Substitutions in a minibinder against a sea urchin NAD(P)-binding domain-containing protein

The target, an NAD(P)-binding domain-containing protein from Euechinoidea (or possibly one domain of it), has this sequence: MKFAIVGATGGSGLCIVRQALDGGHEVTAIVRNKAKLEDIQHDSFKVVEGDVFSAESLQPHFEGCDAVFSCLGSQSLIYSTTIYSAPMRAIVTAMRGAQVKRILMMSSWYVKVDPDDDPGYMARWVVRSMLSKPLADLTVMEQFLEDEGQDIDYTIVKPPHLIDGPSTGQEIVVEIGRQFCDTQIRKMSRADVARFMLANVKTEEHFKKALAIGIKS

The starting design is an 88-residue minibinder: SNDDFDDYDATEEELEDMEERLRAFRAALAFFLAILLAYRRNKRNGGDTGMSDEEYEEFAREYRGYVEMFLDLYRIFLRLRERYRRRQ

Here is the predicted structure of the unmutated complex.
Amino acid sequence: MKFAIVGATGGSGLCIVRQALDGGHEVTAIVRNKAKLEDIQHDSFKVVEGDVFSAESLQPHFEGCDAVFSCLGSQSLIYSTTIYSAPMRAIVTAMRGAQVKRILMMSSWYVKVDPDDDPGYMARWVVRSMLSKPLADLTVMEQFLEDEGQDIDYTIVKPPHLIDGPSTGQEIVVEIGRQFCDTQIRKMSRADVARFMLANVKTEEHFKKALAIGIKS
Amino acid sequence: SNDDFDDYDATEEELEDMEERLRAFRAALAFFLAILLAYRRNKRNGGDTGMSDEEYEEFAREYRGYVEMFLDLYRIFLRLRERYRRRQ
Repeated sequence: MKFAIVGATGGSGLCIVRQALDGGHEVTAIVRNKAKLEDIQHDSFKVVEGDVFSAESLQPHFEGCDAVFSCLGSQSLIYSTTIYSAPMRAIVTAMRGAQVKRILMMSSWYVKVDPDDDPGYMARWVVRSMLSKPLADLTVMEQFLEDEGQDIDYTIVKPPHLIDGPSTGQEIVVEIGRQFCDTQIRKMSRADVARFMLANVKTEEHFKKALAIGIKS
Repeated sequence: SNDDFDDYDATEEELEDMEERLRAFRAALAFFLAILLAYRRNKRNGGDTGMSDEEYEEFAREYRGYVEMFLDLYRIFLRLRERYRRRQ
């Protein structure tokens, strides 16, 4: 398959690039700074400069792709009001122009809090006090896809706290339509998230769904 | 992602906000630790803790996970602050 990857210089995006190439796929990475990817030498790999806020910048690089991966979202200290939502609008616009329907994108646990699905006292305290600002724009991003993205086969992938490290090969729990998983493990390697996303490009059950994912305890 | 934020040019105001929120997170961790220590003290003294041993172990596991999260976020903050310092 041929994939376009946005956020490819990030830890999660780099994992997707490497695993997709190892799986025999063609990869176009759209990046702000090509220097971070100069070490990857592969005949099926192309690096292009692009602006994730500009559909016109993205569209040529989506043409002929089977799917788009967006790795811009995860737990972050950076709290621009549109840092996640504005790129997603540009990506979807570019996908429509390129006639690409499939996207998997990263969000996070606890985005779009469900008052009837209590994550517990610590999680509520942390979300309310520490994470409320970064989760607000991810909420806008997710709501945009739900309201305006029904012509797109999107999957919103919502991991817990991300760490670096190799794929563990451990079983990945999926909770469709929830904001967290029932697991005692509250972290996940970026390599395991990448493994999940690549394994589920064609999983139609996940189309137009938000998935909380985690490591089975 | 760590790498997505290694080359982000945070403003002074953003760094101050990040630091303030990290301080609040550290204060929350201190409060959660106090709860764990109070349970252990009351259990040792034969008192009613209001929490089963299983509930305590789950709370302790969750606490340790948030400590790890704090350390990871603090490391990211330090990298962004160093990048800011170099630009000055």

The site has a hydrophobic center, formed by target Met122, Trp125, Val126, Met130 and Leu131 and an adjoining loop bearing Leu77 and Ile78. Around it lie the target's His161 and the basic Lys133, Arg186 and Lys187. The binder meets this surface with two helices and an acidic N-terminal loop. All complexes described here are computed models, and the outcomes drawn from them are predictions, not measurements.

1. L73Y, in the second helix, is predicted to improve binding. Leucine rests only against target Leu77, whereas tyrosine also reaches Met130, Leu131 and His161 and hydrogen-bonds to Ser76. The larger ring probably fills space that leucine leaves empty. This variant becomes the current lead.

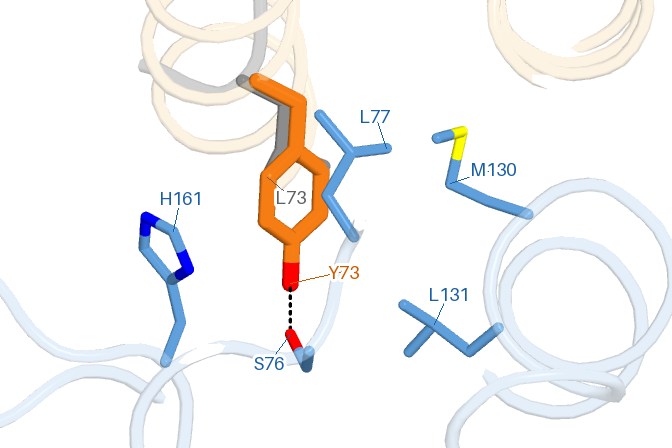
L73Y, with the old side chain in gray, the new one in orange, and target Ser76, Leu77, Met130, Leu131 and His161 in blue. The close-ups each come from a single predicted structure, whose polar contacts are dashed; the text goes by what most predictions agree on, which may be fewer bonds.

2. With E14Y and M18I in the first helix, predicted binding is essentially unchanged. The new tyrosine lies against target Tyr79 and hydrogen-bonds to its backbone, while isoleucine gives up methionine's contacts with target Leu77 and Ile78. The effects may cancel, and neither substitution is kept.

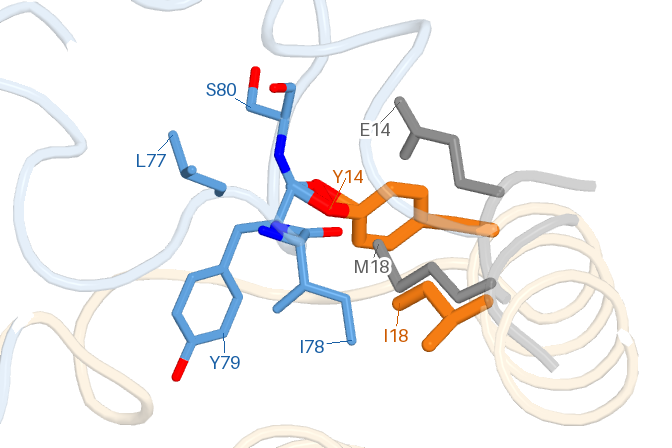
E14Y and M18I beside target Leu77, Ile78, Tyr79 and Ser80.

3. M18L alone is predicted to be tolerated. Leucine loses target Ile78 but still covers Leu77, so it appears an adequate hydrophobic replacement. The current lead retains methionine.

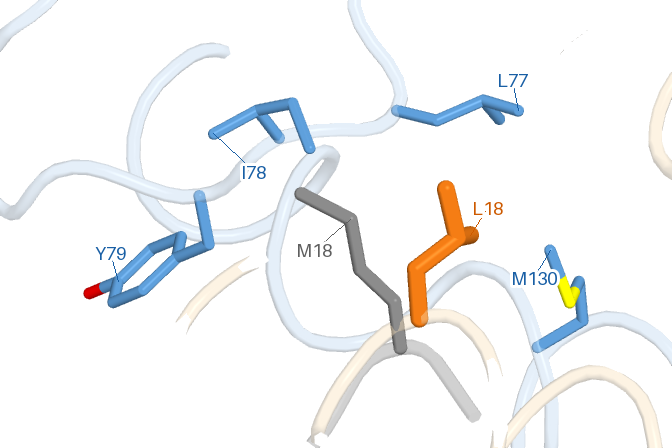
M18L with target Leu77, Ile78, Tyr79 and Met130.

4. F32V and E62F, one in each helix, bring a large predicted loss. Binder Phe32 spans target Tyr121, Met122 and Trp125, but the smaller valine reaches only Met122. Phenylalanine at 62 loses target Met122 and offers the neighboring Arg186 no countercharge. Either change could be responsible, and both are dropped.

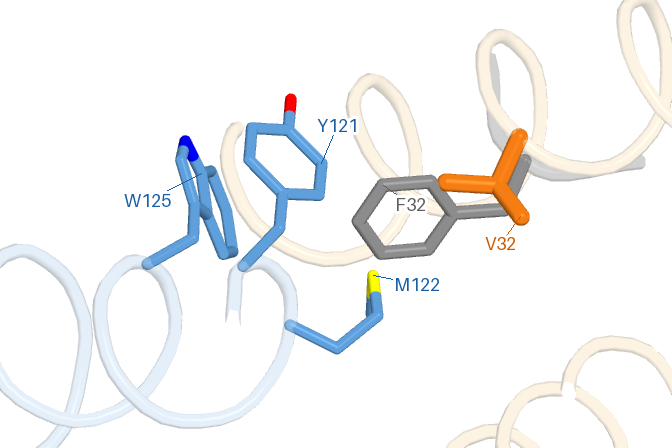
F32V facing target Tyr121, Met122 and Trp125.

5. D3E, Y8W and R21Q together are predicted to impair binding. In the binder's loop, Glu3 brings its negative charge near target Asp164, and Trp8 trades target Ile78 and Ile83 for Tyr79. In the first helix, glutamine forfeits arginine's hydrogen bonds to the backbone of target Leu77 and Met130. Repulsion and lost bonds are both plausible causes, and the set is discarded.

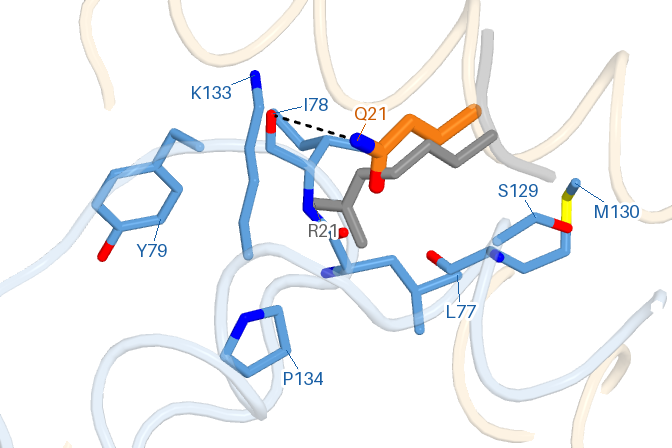
R21Q among target residues including Leu77, Ile78 and Met130.

6. Predicted binding is reduced by D4Y, Y8W and L22Y. Binder position 4 shifts from target Gly10 to Gly7, Arg32 and Leu72, and the tryptophan moves to target Arg32 and Tyr79. The tyrosine at 22 meets target Met130 as leucine does. The rearranged loop loses its hold on target Ile78, which may outweigh the new contacts. The current lead stands.

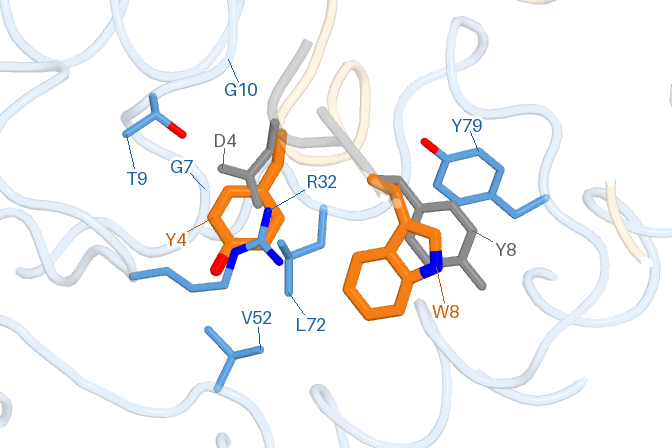
D4Y and Y8W near target Gly7, Gly10, Arg32, Leu72 and Tyr79.

7. The combination of E14K, L22W and R61K is predicted to be damaging. Binder Lys14 settles against target Tyr79, but the bulky tryptophan finds no partner beyond target Met130, and binder Lys61 only grazes target Gln184. Binder Leu22's enlargement may disturb its neighbors, since Met18 and Arg21 both lose their interactions with target Leu77. None of these substitutions is retained.

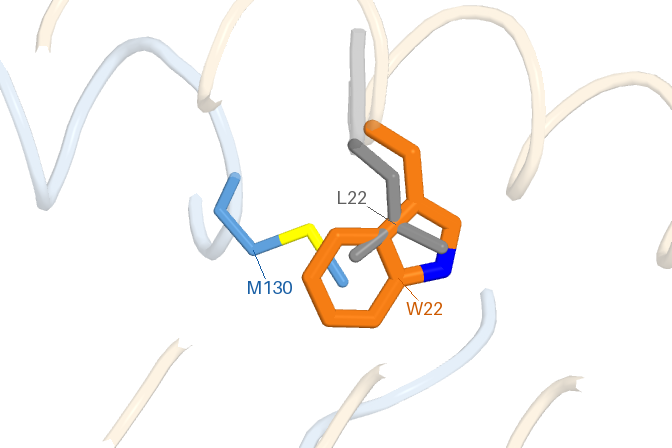
L22W against target Met130.

8. D3S and L33R yield a predicted gain. Binder residue 3 merely brushes the target, at Gly10 and Gly11 before and at Lys36 afterward, and residue 33 in the first helix has no lasting contact in either form. Some packing elsewhere is even lost, so the contacts do not explain the result. Both substitutions enter the current lead.

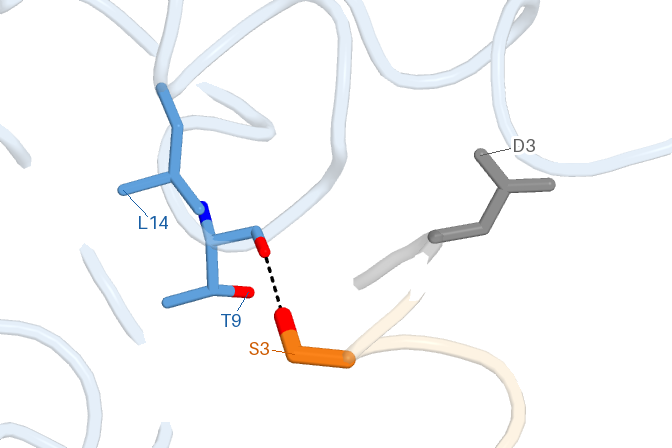
D3S near target Thr9 and Leu14, with the old binder superposed on the new pose.

9. E62D is predicted to impair binding. Aspartate preserves the salt bridge to target Arg186 and the contact with Met122, but no longer lies along the arginine. Because the charge is the same, this round suggests that side-chain length matters too. Glutamate stays.

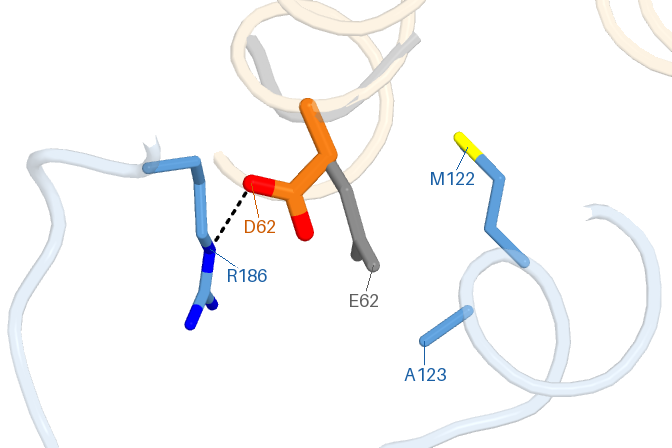
E62D with target Met122, Ala123 and Arg186.

10. Y8I with E62F is predicted to be severely damaging. Neither residue at binder position 8 engages the target consistently here. Phenylalanine maintains contact with target Met122 and Arg186 but cannot form the salt bridge, whose loss is the likelier cause. The pair is set aside.

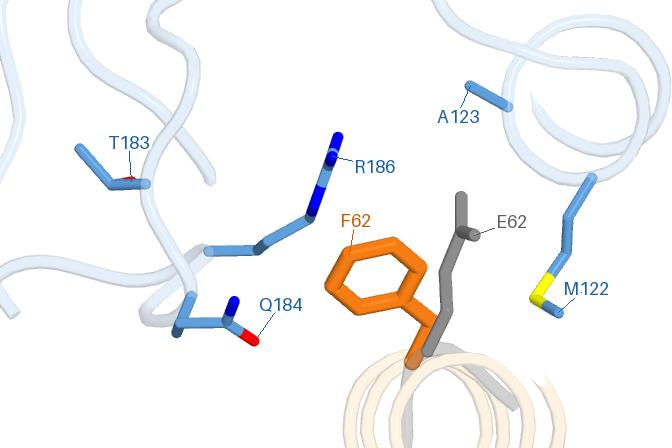
E62F beside target Met122, Gln184 and Arg186.

11. Predicted binding is greatly reduced by N2W, D4N and E62W. Binder Trp2 stays at the fringe of the interface, while Asn4 gains a hydrogen bond to the backbone of target Gln75. At position 62, an aromatic ring again touches target Met122 and Arg186 and apparently fails to make up for the ion pair. The current lead is unaltered.

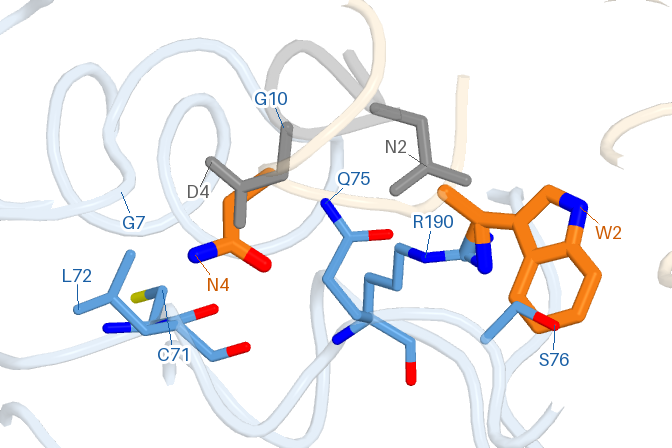
D4N and N2W near target Gly10, Gln75 and Arg190, with the old binder superposed on the new pose.

12. R21W, A24S and F32K produce a large predicted loss. The variant cannot be placed reliably on the target, so its contacts are unknown. In the current lead, Arg21 hydrogen-bonds to the backbone of target Met130, the alanine touches target Ser129, and the phenylalanine covers target Tyr121, Met122 and Trp125. Lysine would probably suit that hydrophobic patch poorly, though the effects cannot be separated. All are dropped.

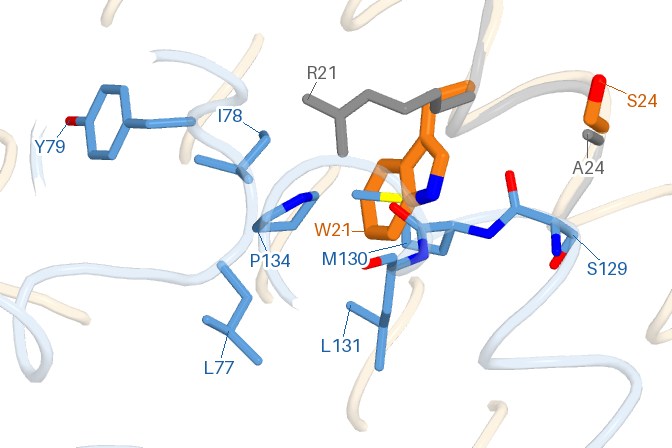
R21W and A24S, overlaid on the earlier design's pose, with target Leu77, Ser129 and Met130.

13. F5Y, D9E and A30D are predicted to be tolerated. The ring at binder position 5 moves from target Gln75 to Tyr79, seemingly an even exchange, and positions 9 and 30 have no persistent partner before or after. Nothing is carried forward.

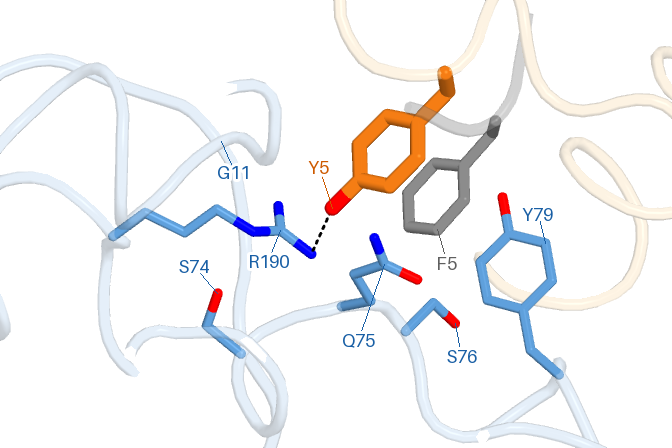
F5Y with target Gln75, Ser76 and Tyr79.

14. M18L, now on the lead carrying Ser3 and Arg33, leaves predicted binding about the same. Leucine exchanges target Ile78 for Leu77, and the backbone of binder residues 1 to 3 forms hydrogen bonds to target Asp164. These bring no evident net benefit, and methionine remains.

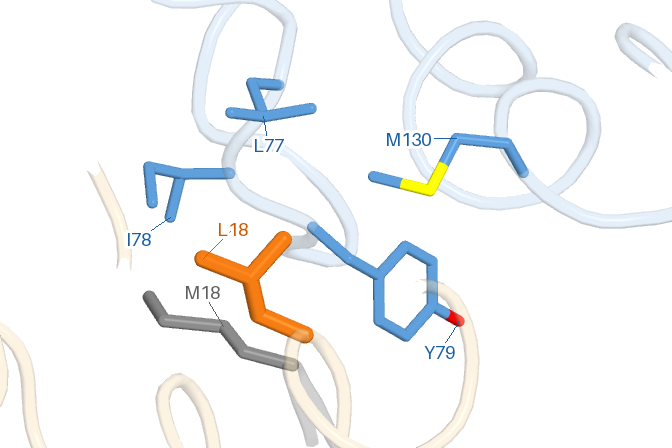
M18L alongside target Leu77, Ile78, Tyr79 and Met130.

15. M18L joined by F31H and R44E is predicted to be advantageous. Leucine again moves to target Leu77. Histidine, in the first helix, preserves phenylalanine's contact with target Trp125 and adds a hydrogen bond to Tyr121, while binder position 44 forms no stable contact. The binder's N-terminal backbone also bonds to target Asp164 and Arg190. Since M18L alone is neutral, the polar ring of histidine is a plausible contributor, but no variant isolates it. All three substitutions pass into the current lead.

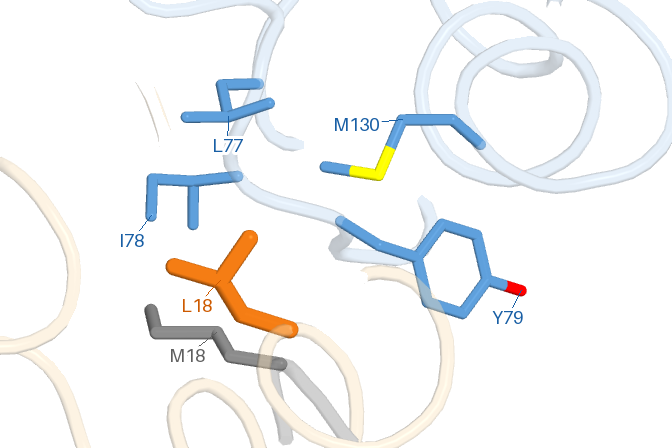
M18L near target Leu77, Ile78, Tyr79 and Met130.

16. D4S, A24K and F59Y are predicted to impair binding sharply. In the current lead, Asp4 hydrogen-bonds to target Gly11, Ser12, Ser74 and Gln75 and forms a salt bridge with Arg190. Serine only skims target Gly10, and neighboring N-terminal bonds disappear. The lysine still touches target Ser129, while the tyrosine keeps target Met122 but loses Tyr121. Collapse of the loop's polar network is the most conspicuous candidate cause. The variant is not kept.

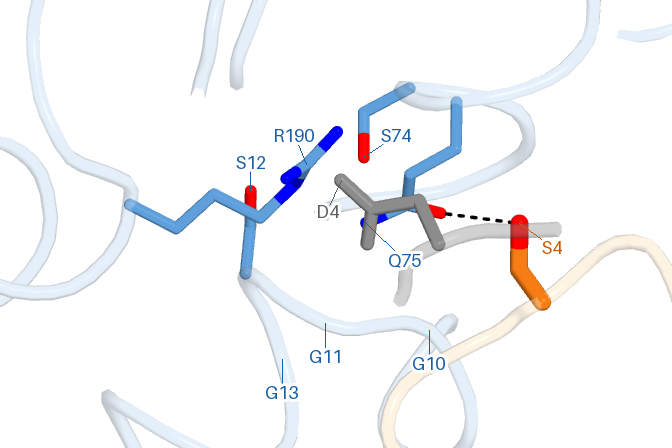
D4S with target Gly10, Gly11, Ser12, Ser74, Gln75 and Arg190.

17. F32T and Y63N give a large predicted loss. Threonine falls short of target Trp125, and asparagine, in the second helix, loses tyrosine's contact with target Met122. Several hydrogen bonds at the binder's N-terminus also vanish. The small polar side chains probably leave the hydrophobic center poorly covered, and the current lead stands.

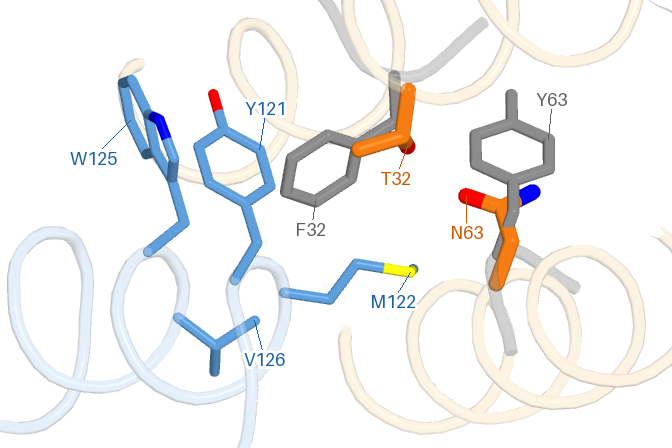
F32T and Y63N facing target Tyr121, Met122, Trp125 and Val126.

The best design comes from round 15 and carries D3S, M18L, F31H, L33R, R44E and L73Y. Its predicted binding is far better than that of the starting design, and its interface is modeled with confidence.

Its sequence is: SNSDFDDYDATEEELEDLEERLRAFRAALAHFRAILLAYRRNKENGGDTGMSDEEYEEFAREYRGYVEMFLDYYRIFLRLRERYRRRQ

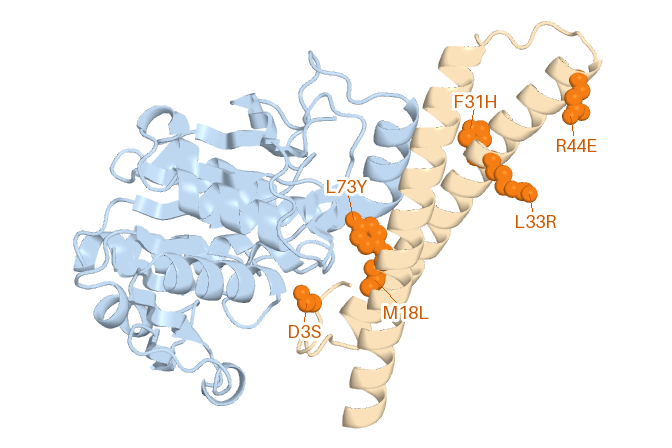
The whole final complex, with the target in pale blue, the binder in pale orange, and side chains that differ from the start as orange spheres.

The predictions favor a binder that covers the hydrophobic center with aromatic side chains. The clearest case is tyrosine at 73, which spans target Leu77, Met130, Leu131 and His161. Binder Phe32, Phe59, Tyr63 and Tyr66 surround target Met122, and every variant lacking the ring at 32 fares far worse, though each has other changes too. Histidine at 31 appears to suit the edge of this patch, and position 18 accepts methionine or leucine.

Around that center, the models favor specific polar partners. Glutamate at 62 has both the charge and the reach for target Arg186. On evidence from combined substitutions only, arginine at 21 suits the target backbone at Leu77 and Met130, and aspartate at 4 suits target Ser12 and Arg190. The changes to avoid, as predicted, are a shorter or aromatic residue at 62 and a small or charged one at 32. Added bulk at 8 or 22 also appears only in variants with reduced predicted binding.